Editing an antibody Fv against the sulfurtransferase TusA

The starting design was an antibody Fv modelled against the sulfurtransferase TusA, with VH lying across the target's strands and a VL loop reaching a neighbouring helix.

Target: MTTTKLDLTGLKCPLPALKTRKALKSVTPGDFLEVHCTDPLSVIDIPNLIRETGDKVEITERSDARIVFLIEKTNGTIDKSNNASPRT

Starting design: VH: EVQLVQSGAEVKKPGASVKVSCKASGYTSRIDQIHWVRQAPGQGLEWIGYIIMAIGKTTYRRKFQGRVTMTADTSTSTVYMELSSLRSEDTAVYYCARMGVFISNQYQDNYWGQGTLVTVSS VL: DVQVTQSPSSLSASVGDRVTITCRSSQSLSEFFFFPSLSWYLHKPGKAPQLLIYEASNRFSGVPDRFSGSGSGTDFTLTISSLQPEDFATYYCQQHYNNVGTFGQGTKVEIK

Folding the sequences together gives this model.
Amino acid sequence: MTTTKLDLTGLKCPLPALKTRKALKSVTPGDFLEVHCTDPLSVIDIPNLIRETGDKVEITERSDARIVFLIEKTNGTIDKSNNASPRT
Amino acid sequence: EVQLVQSGAEVKKPGASVKVSCKASGYTSRIDQIHWVRQAPGQGLEWIGYIIMAIGKTTYRRKFQGRVTMTADTSTSTVYMELSSLRSEDTAVYYCARMGVFISNQYQDNYWGQGTLVTVSS
Amino acid sequence: DVQVTQSPSSLSASVGDRVTITCRSSQSLSEFFFFPSLSWYLHKPGKAPQLLIYEASNRFSGVPDRFSGSGSGTDFTLTISSLQPEDFATYYCQQHYNNVGTFGQGTKVEIK
């Protein structure tokens, strides 16, 4: 299992969600993406993105200083498989 | 369908340790936070801390730091809470819980184990 | 750690009464402008606690409409608009600021 850290602190809507979506395309199913944000709107934008992608998300830190999301990349059980698999 | 099933009651002497297990069955996300909460006789609920099962990250209430250790076995979907240097005031029912306090209209989880009585007596 | 204090410690009320319980935090829980980090639980002897309200004002799935939550900053309120016989319980607020959970001391509601 691999966790990739994505530092989006200082960025504002819509950039945290856009960059998270881009990063998720490179995450292998079963691996994790840890996203660091300071924009208060990220508590709306990131969960909405993850609902759309069918992955799983949890907040691991929530303070005045930042919000940290832990995202688990799934096999795409809600949608069709990701066609970008490098081995298939 | 999701259940948190805890280990049985324990009787311990002061100075000993206790290790309580919490096995998740049904659906459980690997990133779920599993919290531990206790209630001593005649007292309110007291939060101890949590663990993220998949990565083993823990956060403990300051009162318990140095005495509590939480661990996870992802192969069995089981978390453990160990409390050391037991005193009579540690006598309580101990609960594990999945507390879904994440802000989202799509995400609401709240599941509790049945509780484990730990009695500390001479 | 953030402290939360409930008021009152106990109350007696009749079926149909409006009941209000307050929770005060030692520190503001409005870390972001949408979602205060405060929950309300119901706890009956011999049972696990049951979530009623999360993020100060959102009813958990299956919770009757008579339960409502409000407040922001340091002051929060649970309201039961028309008390029912099954509402006899101890009620707790819980804060989750900085991922550290702390419960209030509880409010026992007795129905006559």
């Amino acid at each position: 299992m691999t966790t990739t850290k994505l530092d989006l602190t200082g960025l504002k809507c819509p950039l945290p969600a856009l960059k998270t979506r881009k990063a998720l395309k490179s995450v292998t199913p079963g691996d994790f993406l840890e996203v660091h944000c300071t924009d208060p709107l990220s508590v709306i934008d990131i969960p909405n993105l993850i609902r759309e992608t069918g992955d799983k998300v949890e907040i691991t830190e929530r303070s005045d200083a930042r919000i940290v999301f832990l995202i688990e990349k799934t096999n795409g059980t809600i949608d069709k498989s990701n066609n970008a698999s490098p081995r298939t | 369908e999701v259940q948190l099933v805890q280990s049985g009651a324990e009787v311990k002497k002061p100075g000993a340790s206790v290790k309580v297990s919490c096995k998740a069955s049904g659906y459980t996300s690997r990133i779920d936070q599993i919290h531990w909460v206790r209630q001593a006789p005649g007292q309110g609920l007291e939060w101890i801390g949590y663990i993220i099962m998949a990565i083993g990250k823990t956060t403990y209430r300051r009162k318990f730091q140095g005495r509590v250790t939480m661990t996870a076995d992802t192969s069995t979907s089981t978390v453990y809470m160990e409390l050391s240097s037991l005193r009579s005031e540690d006598t309580a029912v101990y609960y594990c819980a999945r507390m879904g306090v994440f802000i989202s209209n799509q995400y609401q989880d709240n599941y509790w184990g049945q509780g484990t009585l730990v009695t500390v007596s001479s | 750690d953030v402290q939360v204090t409930q008021s009152p410690s106990s109350l007696s009320a009749s079926v149909g009464d409006r009941v209000t319980i307050t929770c005060r935090s030692s520190q503001s829980l409005s870390e972001f402008f949408f979602f205060p980090s405060l929950s309300w639980y119901l706890h009956k002897p011999g049972k696990a606690p049951q979530l009623l309200i999360y993020e100060a004002s959102n009813r958990f799935s299956g919770v009757p409409d008579r339960f409502s939550g409000s407040g922001s900053g340091t002051d929060f309120t649970l309201t039961i608009s028309s008390l029912q016989p099954e509402d006899f319980a101890t009620y707790y607020c819980q804060q989750h600021y900085n991922n550290v959970g702390t419960f209030g001391q509880g409010t026992k509601v007795e129905i006559k």

Numbering runs sequentially along each chain, and binder residues carry a VH or VL label. VH I31 sat among target F32, K56, V57, E58 and L70, while VH R30 and VH R98 formed salt bridges with target E72 and E58, respectively. Phenylalanines in CDR-L1 covered the target helix from P40 to I44.

Nothing was measured in a lab: every structure and outcome here is a computed prediction. Each mutant was compared with the parent sequence, the best design up to that point.

1. The mutant with VH I103V, VH N105I and VL H96F was predicted to bind more strongly than the parent sequence. VH N105 had made no steady contact, whereas isoleucine nestled against target P47, V57 and I59. Covering that nonpolar patch may have outweighed a lost hydrogen bond from VH Y27 to target K56, though no edit was tested alone. All three were carried forward.

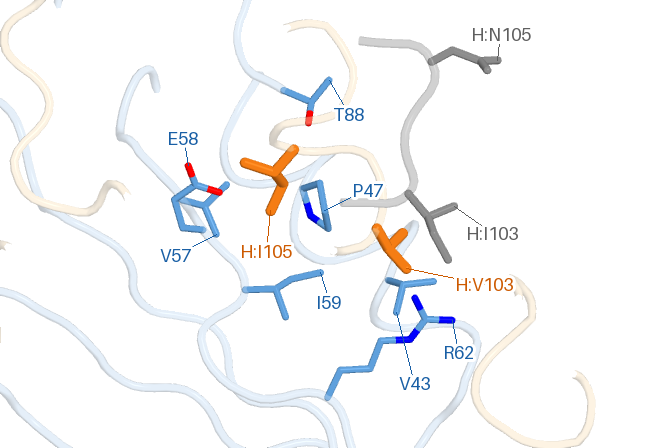
VH N105I and VH I103V near target P47, V57 and I59, with old side chains overlaid in gray, new ones in orange and target residues in blue. In every panel, a dashed line is a polar contact in that particular model; the text follows the consensus of the predictions, so the two can differ.

2. Under VH S29E and VH I55Y, predicted affinity moved downward. The glutamate gained a salt bridge to target K56, and the tyrosine stayed on target L70 while hydrogen bonding to E34. However, VH A54 came off target F32, perhaps displaced by its bulkier neighbour. Neither edit was kept.

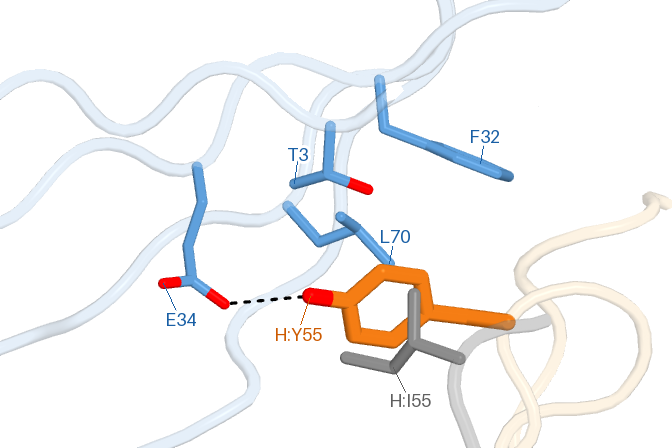
VH I55Y beside target T3, F32, E34 and L70.

3. For VH I105G, VH D109L and VH N110D, the computed call was far worse. Glycine gave up the contacts with target P47, V57 and I59, and the binder shifted. The other two positions had no steady contact before or after, but any of these edits could have reshaped CDR-H3. All were dropped.

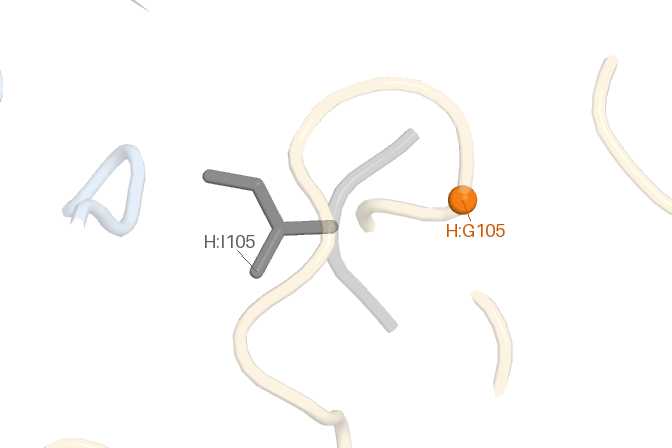
VH I105G in overlay, with no target residue close enough to draw.

4. With VH A54G and VL S37A, the modelled interaction lost strength, and the parent sequence stayed. VL position 37 only grazed target R62 either way. The likelier cause was removal of the VH A54 methyl group, which had rested against target F32.

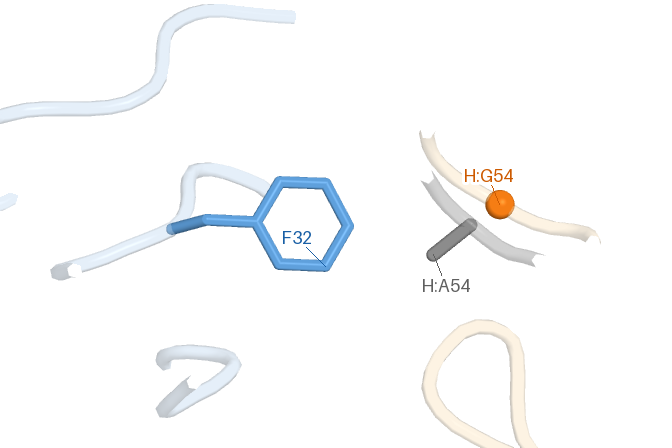
VH A54G beside target F32.

5. The VH I31F and VL F35L mutant was expected to bind less strongly and was set aside. VH F31 kept the isoleucine's partners and added target E72, but the pose moved. VL L35 retained a backbone hydrogen bond to target R62 while losing V43. Either a crowded ring on the strands or poorer coverage of the helix could explain the result.

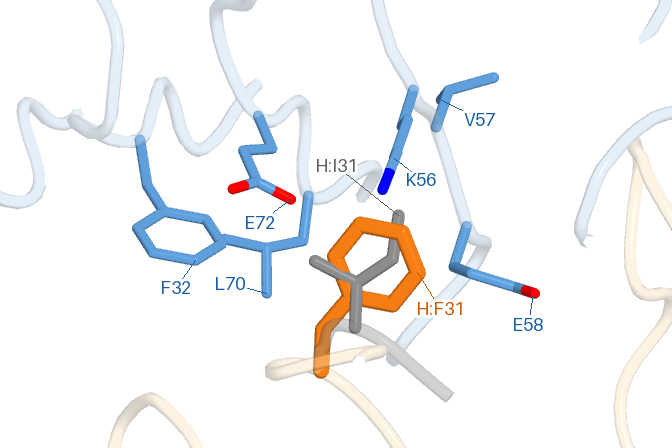
VH I31F among target F32, K56, V57, E58, L70 and E72.

6. Under VH F102D and VH S104P, computed affinity fell, so neither was kept. VH F102 had lain against target I59 and R62, whereas aspartate only brushed I59 in a shifted pose. A short, charged side chain probably covers that surface poorly, although proline may also have constrained the loop.

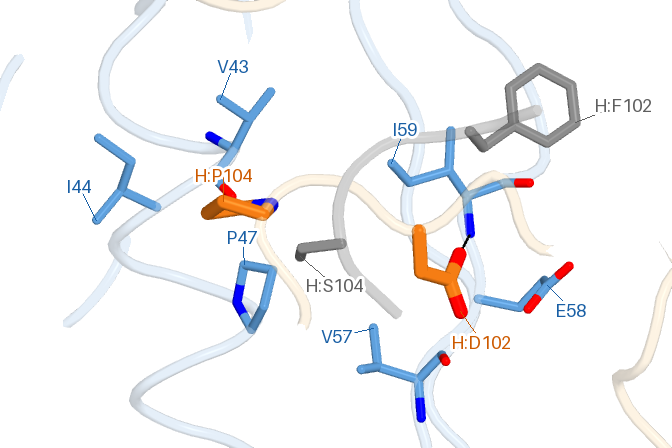
VH F102D and VH S104P overlaid near target V43, P47 and I59.

7. For VH I105L and VH Q106L, the prediction was no clear difference, and the parent sequence stayed. VH L105 left target P47, V57 and I59, and VH L106 lost the glutamine's hydrogen bond to target E58. The contacts do not explain this tolerance, which cautions against treating VH I105 as essential.

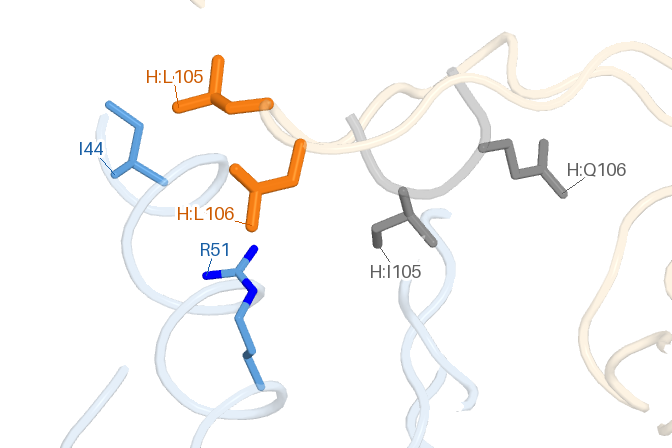
VH I105L and VH Q106L overlaid near target I44 and R51.

8. With VH I31H, VH Q106R and VL S37Y, the predicted interaction weakened. Histidine kept target K56 and E58 but lost nonpolar F32, V57 and L70, suggesting a poor match for a polar ring. The arginine gave up the hydrogen bond to target E58, while the tyrosine gained contact with target R62. None was retained.

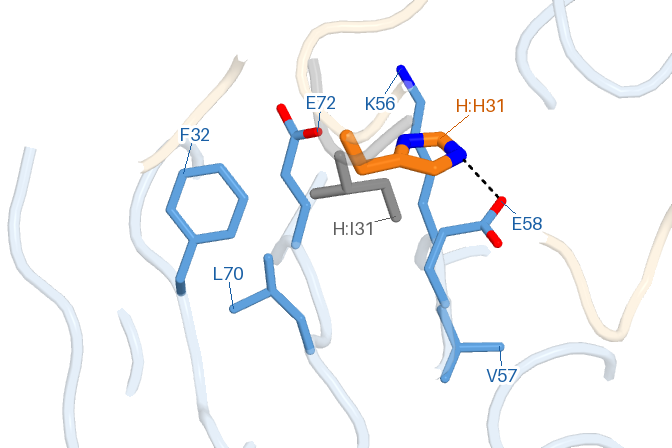
VH I31H among target F32, K56, V57, E58 and L70.

9. The mutant carrying VH I31N, VH F102I and VH Y107W was predicted to bind far less strongly and was discarded. Asparagine traded the isoleucine's broad contact for a hydrogen bond to the backbone of target L70. VH I102 lost target I59 and R62, the tryptophan reached target A84, and the binder moved. Disturbing two hydrophobic anchors together may explain the size of the drop.

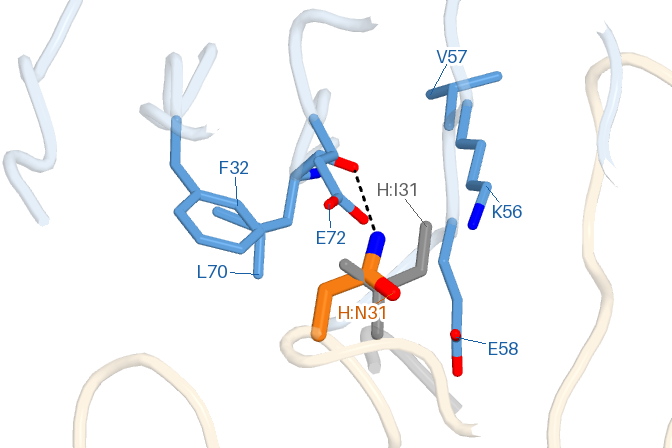
VH I31N near target F32, E58 and L70.

10. Under VH R30N, VH I55M and VL N98R, modelled affinity declined, and the edits were dropped. Asparagine lost the salt bridge to target E72 and the hydrogen bond to the G30 backbone, plausibly the main cost. Methionine still touched target L70, and VL R98 exchanged its earlier contacts for a salt bridge to target D64.

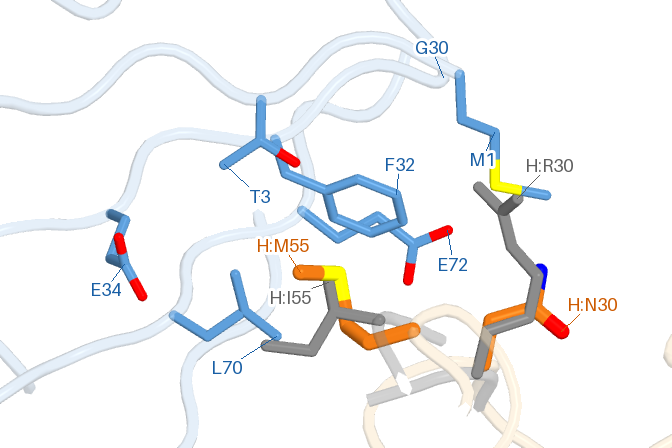
VH R30N and VH I55M near target M1, G30, L70 and E72.

11. For VH Q33L and VH I52V, the computed call was better. Leucine replaced a hydrogen bond to the target I59 backbone with packing against E58 and T60. Valine stayed on target T60, and VH K57 gained a salt bridge to target E34. Even polar residues offer carbon surfaces, which the new pair may have fitted more snugly. Both edits joined the parent sequence.

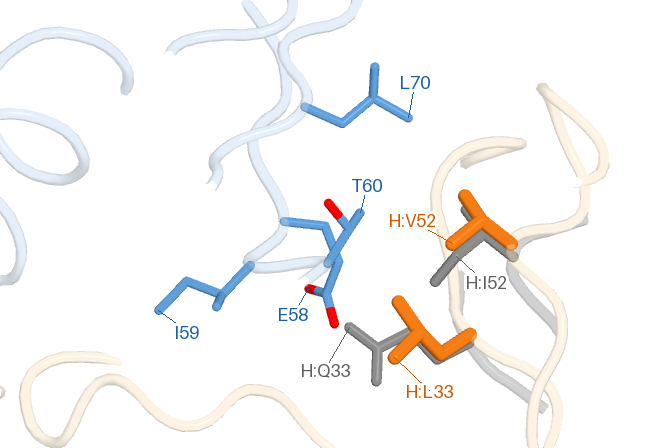
VH Q33L and VH I52V beside target E58, I59, T60 and L70.

12. With VH A54P, VH S104I and VL Y97L, the predicted interaction gained strength. Isoleucine reached target P47 and I59, where serine had made no steady contact, and proline added target M1 to F32. As the pose adjusted, VL E31 paired with target R62, and VH D32 moved away from the like charge of target E58. Together these gains apparently outweighed losing the VL Y97 hydrogen bond to target D64 and some VH I31 contacts. All three edits were kept.

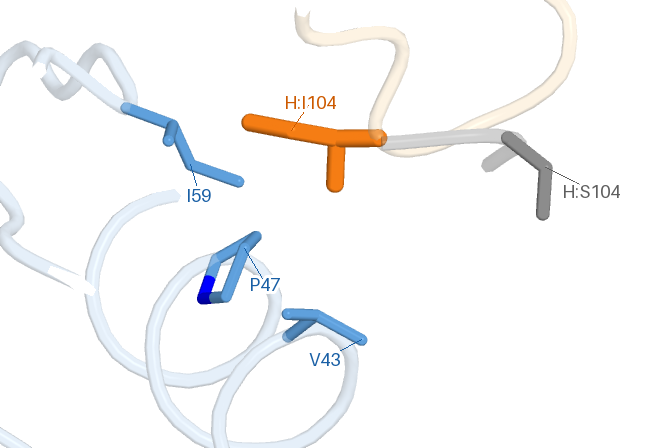
VH S104I beside target V43, P47 and I59.

13. The VH I55T and VH F102I mutant was expected to bind less strongly and was not kept. Threonine still met target L70, but VH I102 held only I59, where the ring had spanned target I59 through R62. The binder shifted and VL E31 lost its salt bridge, suggesting that the ring helped set the pose.

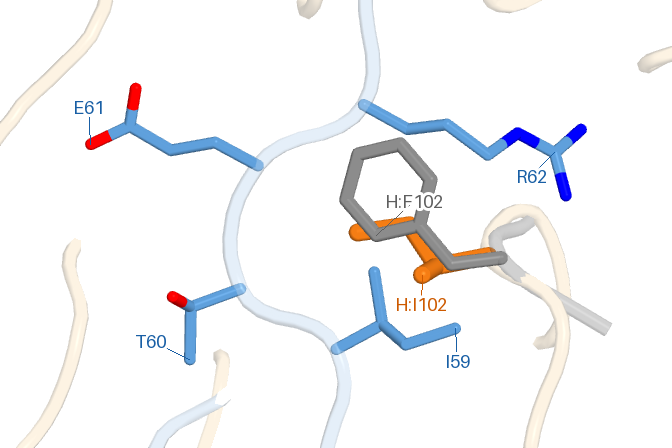
VH F102I alongside target I59, T60, E61 and R62.

14. Under VH R30N, VH R98Y and VL N98R, predicted affinity fell sharply, and all were rejected. The mutant could not be placed reliably, so its contacts are unknown. The two VH arginines had paired with target E72 and E58, and removing both charges is a plausible cause.

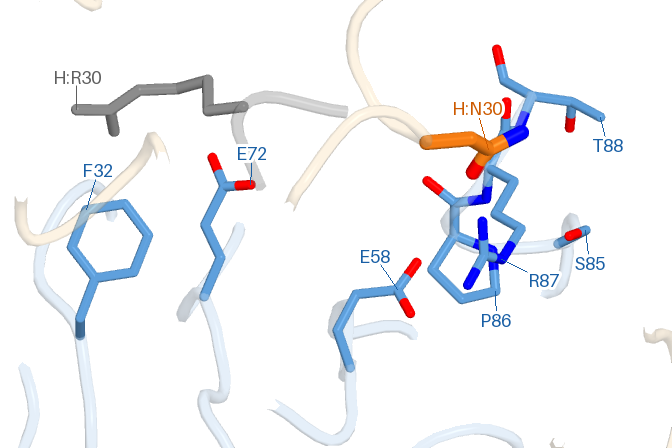
VH R30N, with the mutant laid onto the parent's pose, near target F32, E58 and E72.

15. For VH F102I, VH Y107G and VL F34G, the prediction was worse, leaving the parent sequence unchanged. Isoleucine lost the ring's hold on target I59 through R62, and VL G34 gave up target V43 and R62. In the altered pose, VH I104 also left target I59. The missing aromatic surface probably mattered, though the glycines may also have loosened their loops.

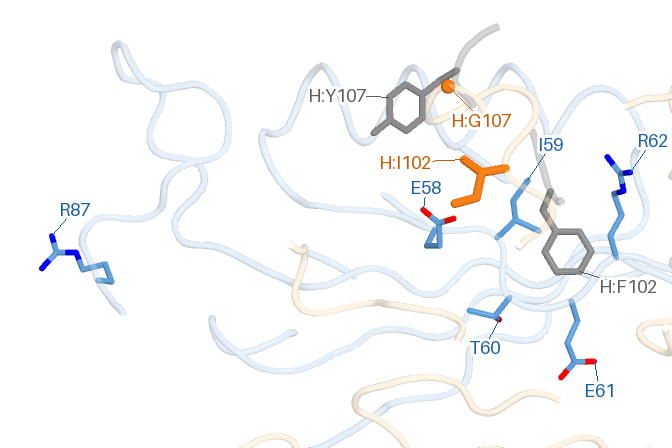
VH F102I and VH Y107G near target E58 through R62.

16. With VH D109N, VL F32I and VL N98Q, the modelled interaction kept about the same strength. VL position 32 moved from target P40 to D64, while glutamine still touched target S63 and hydrogen bonded to D64. VH position 109 remained without steady contact. The exchanges seemed roughly even and were not adopted.

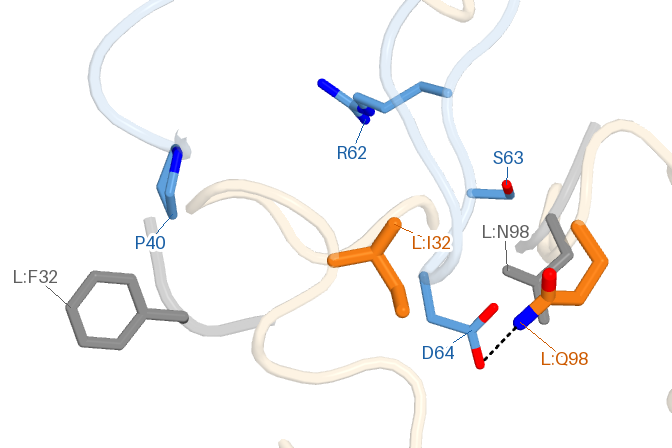
VL N98Q and VL F32I near target P40, R62, S63 and D64.

The best design overall was mutant 12, predicted to bind far better than the start. It carried Q33L, I52V, A54P, I103V, S104I and N105I in VH, and H96F and Y97L in VL.

Final design: VH: EVQLVQSGAEVKKPGASVKVSCKASGYTSRIDLIHWVRQAPGQGLEWIGYIVMPIGKTTYRRKFQGRVTMTADTSTSTVYMELSSLRSEDTAVYYCARMGVFVIIQYQDNYWGQGTLVTVSS VL: DVQVTQSPSSLSASVGDRVTITCRSSQSLSEFFFFPSLSWYLHKPGKAPQLLIYEASNRFSGVPDRFSGSGSGTDFTLTISSLQPEDFATYYCQQFLNNVGTFGQGTKVEIK

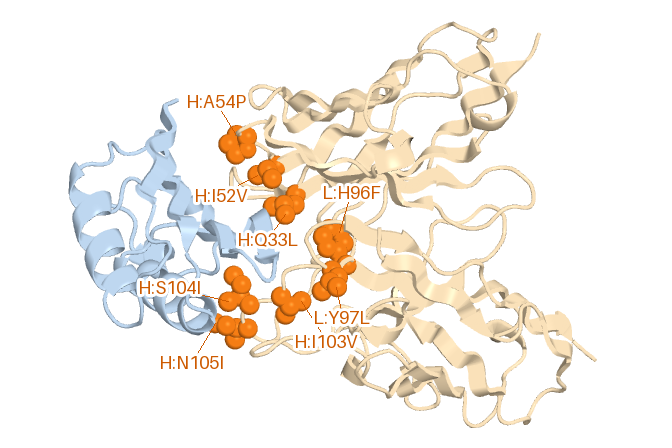
The final complex, with the target in pale blue, the binder in pale orange and side chains that differ from the start as orange spheres.

Against TusA, the predictions favored hydrophobic coverage bordered by complementary charges. On the strands, that meant isoleucine at VH 31 against target F32 and L70, compact nonpolar side chains at VH 33, 52, 54 and 55, and an aromatic ring at VH 102 along target I59 to R62. VH I104 covered target P47 and I59, while VL F33 and VL F34 lay on the helix. Around them, VH R30, VH K57 and VH R98 met target glutamates, VL E31 met target R62, and a neutral amide at VL 98 suited target D64.

Because the edits came in groups, lessons about single positions remain inferences. The predictions disfavored mutants that removed the VH arginines, put polar or aromatic residues at VH 31, replaced the ring at VH 102, or cut contacting side chains down to glycine. New hydrogen bonds and salt bridges did not rescue mutants that also gave up these anchors.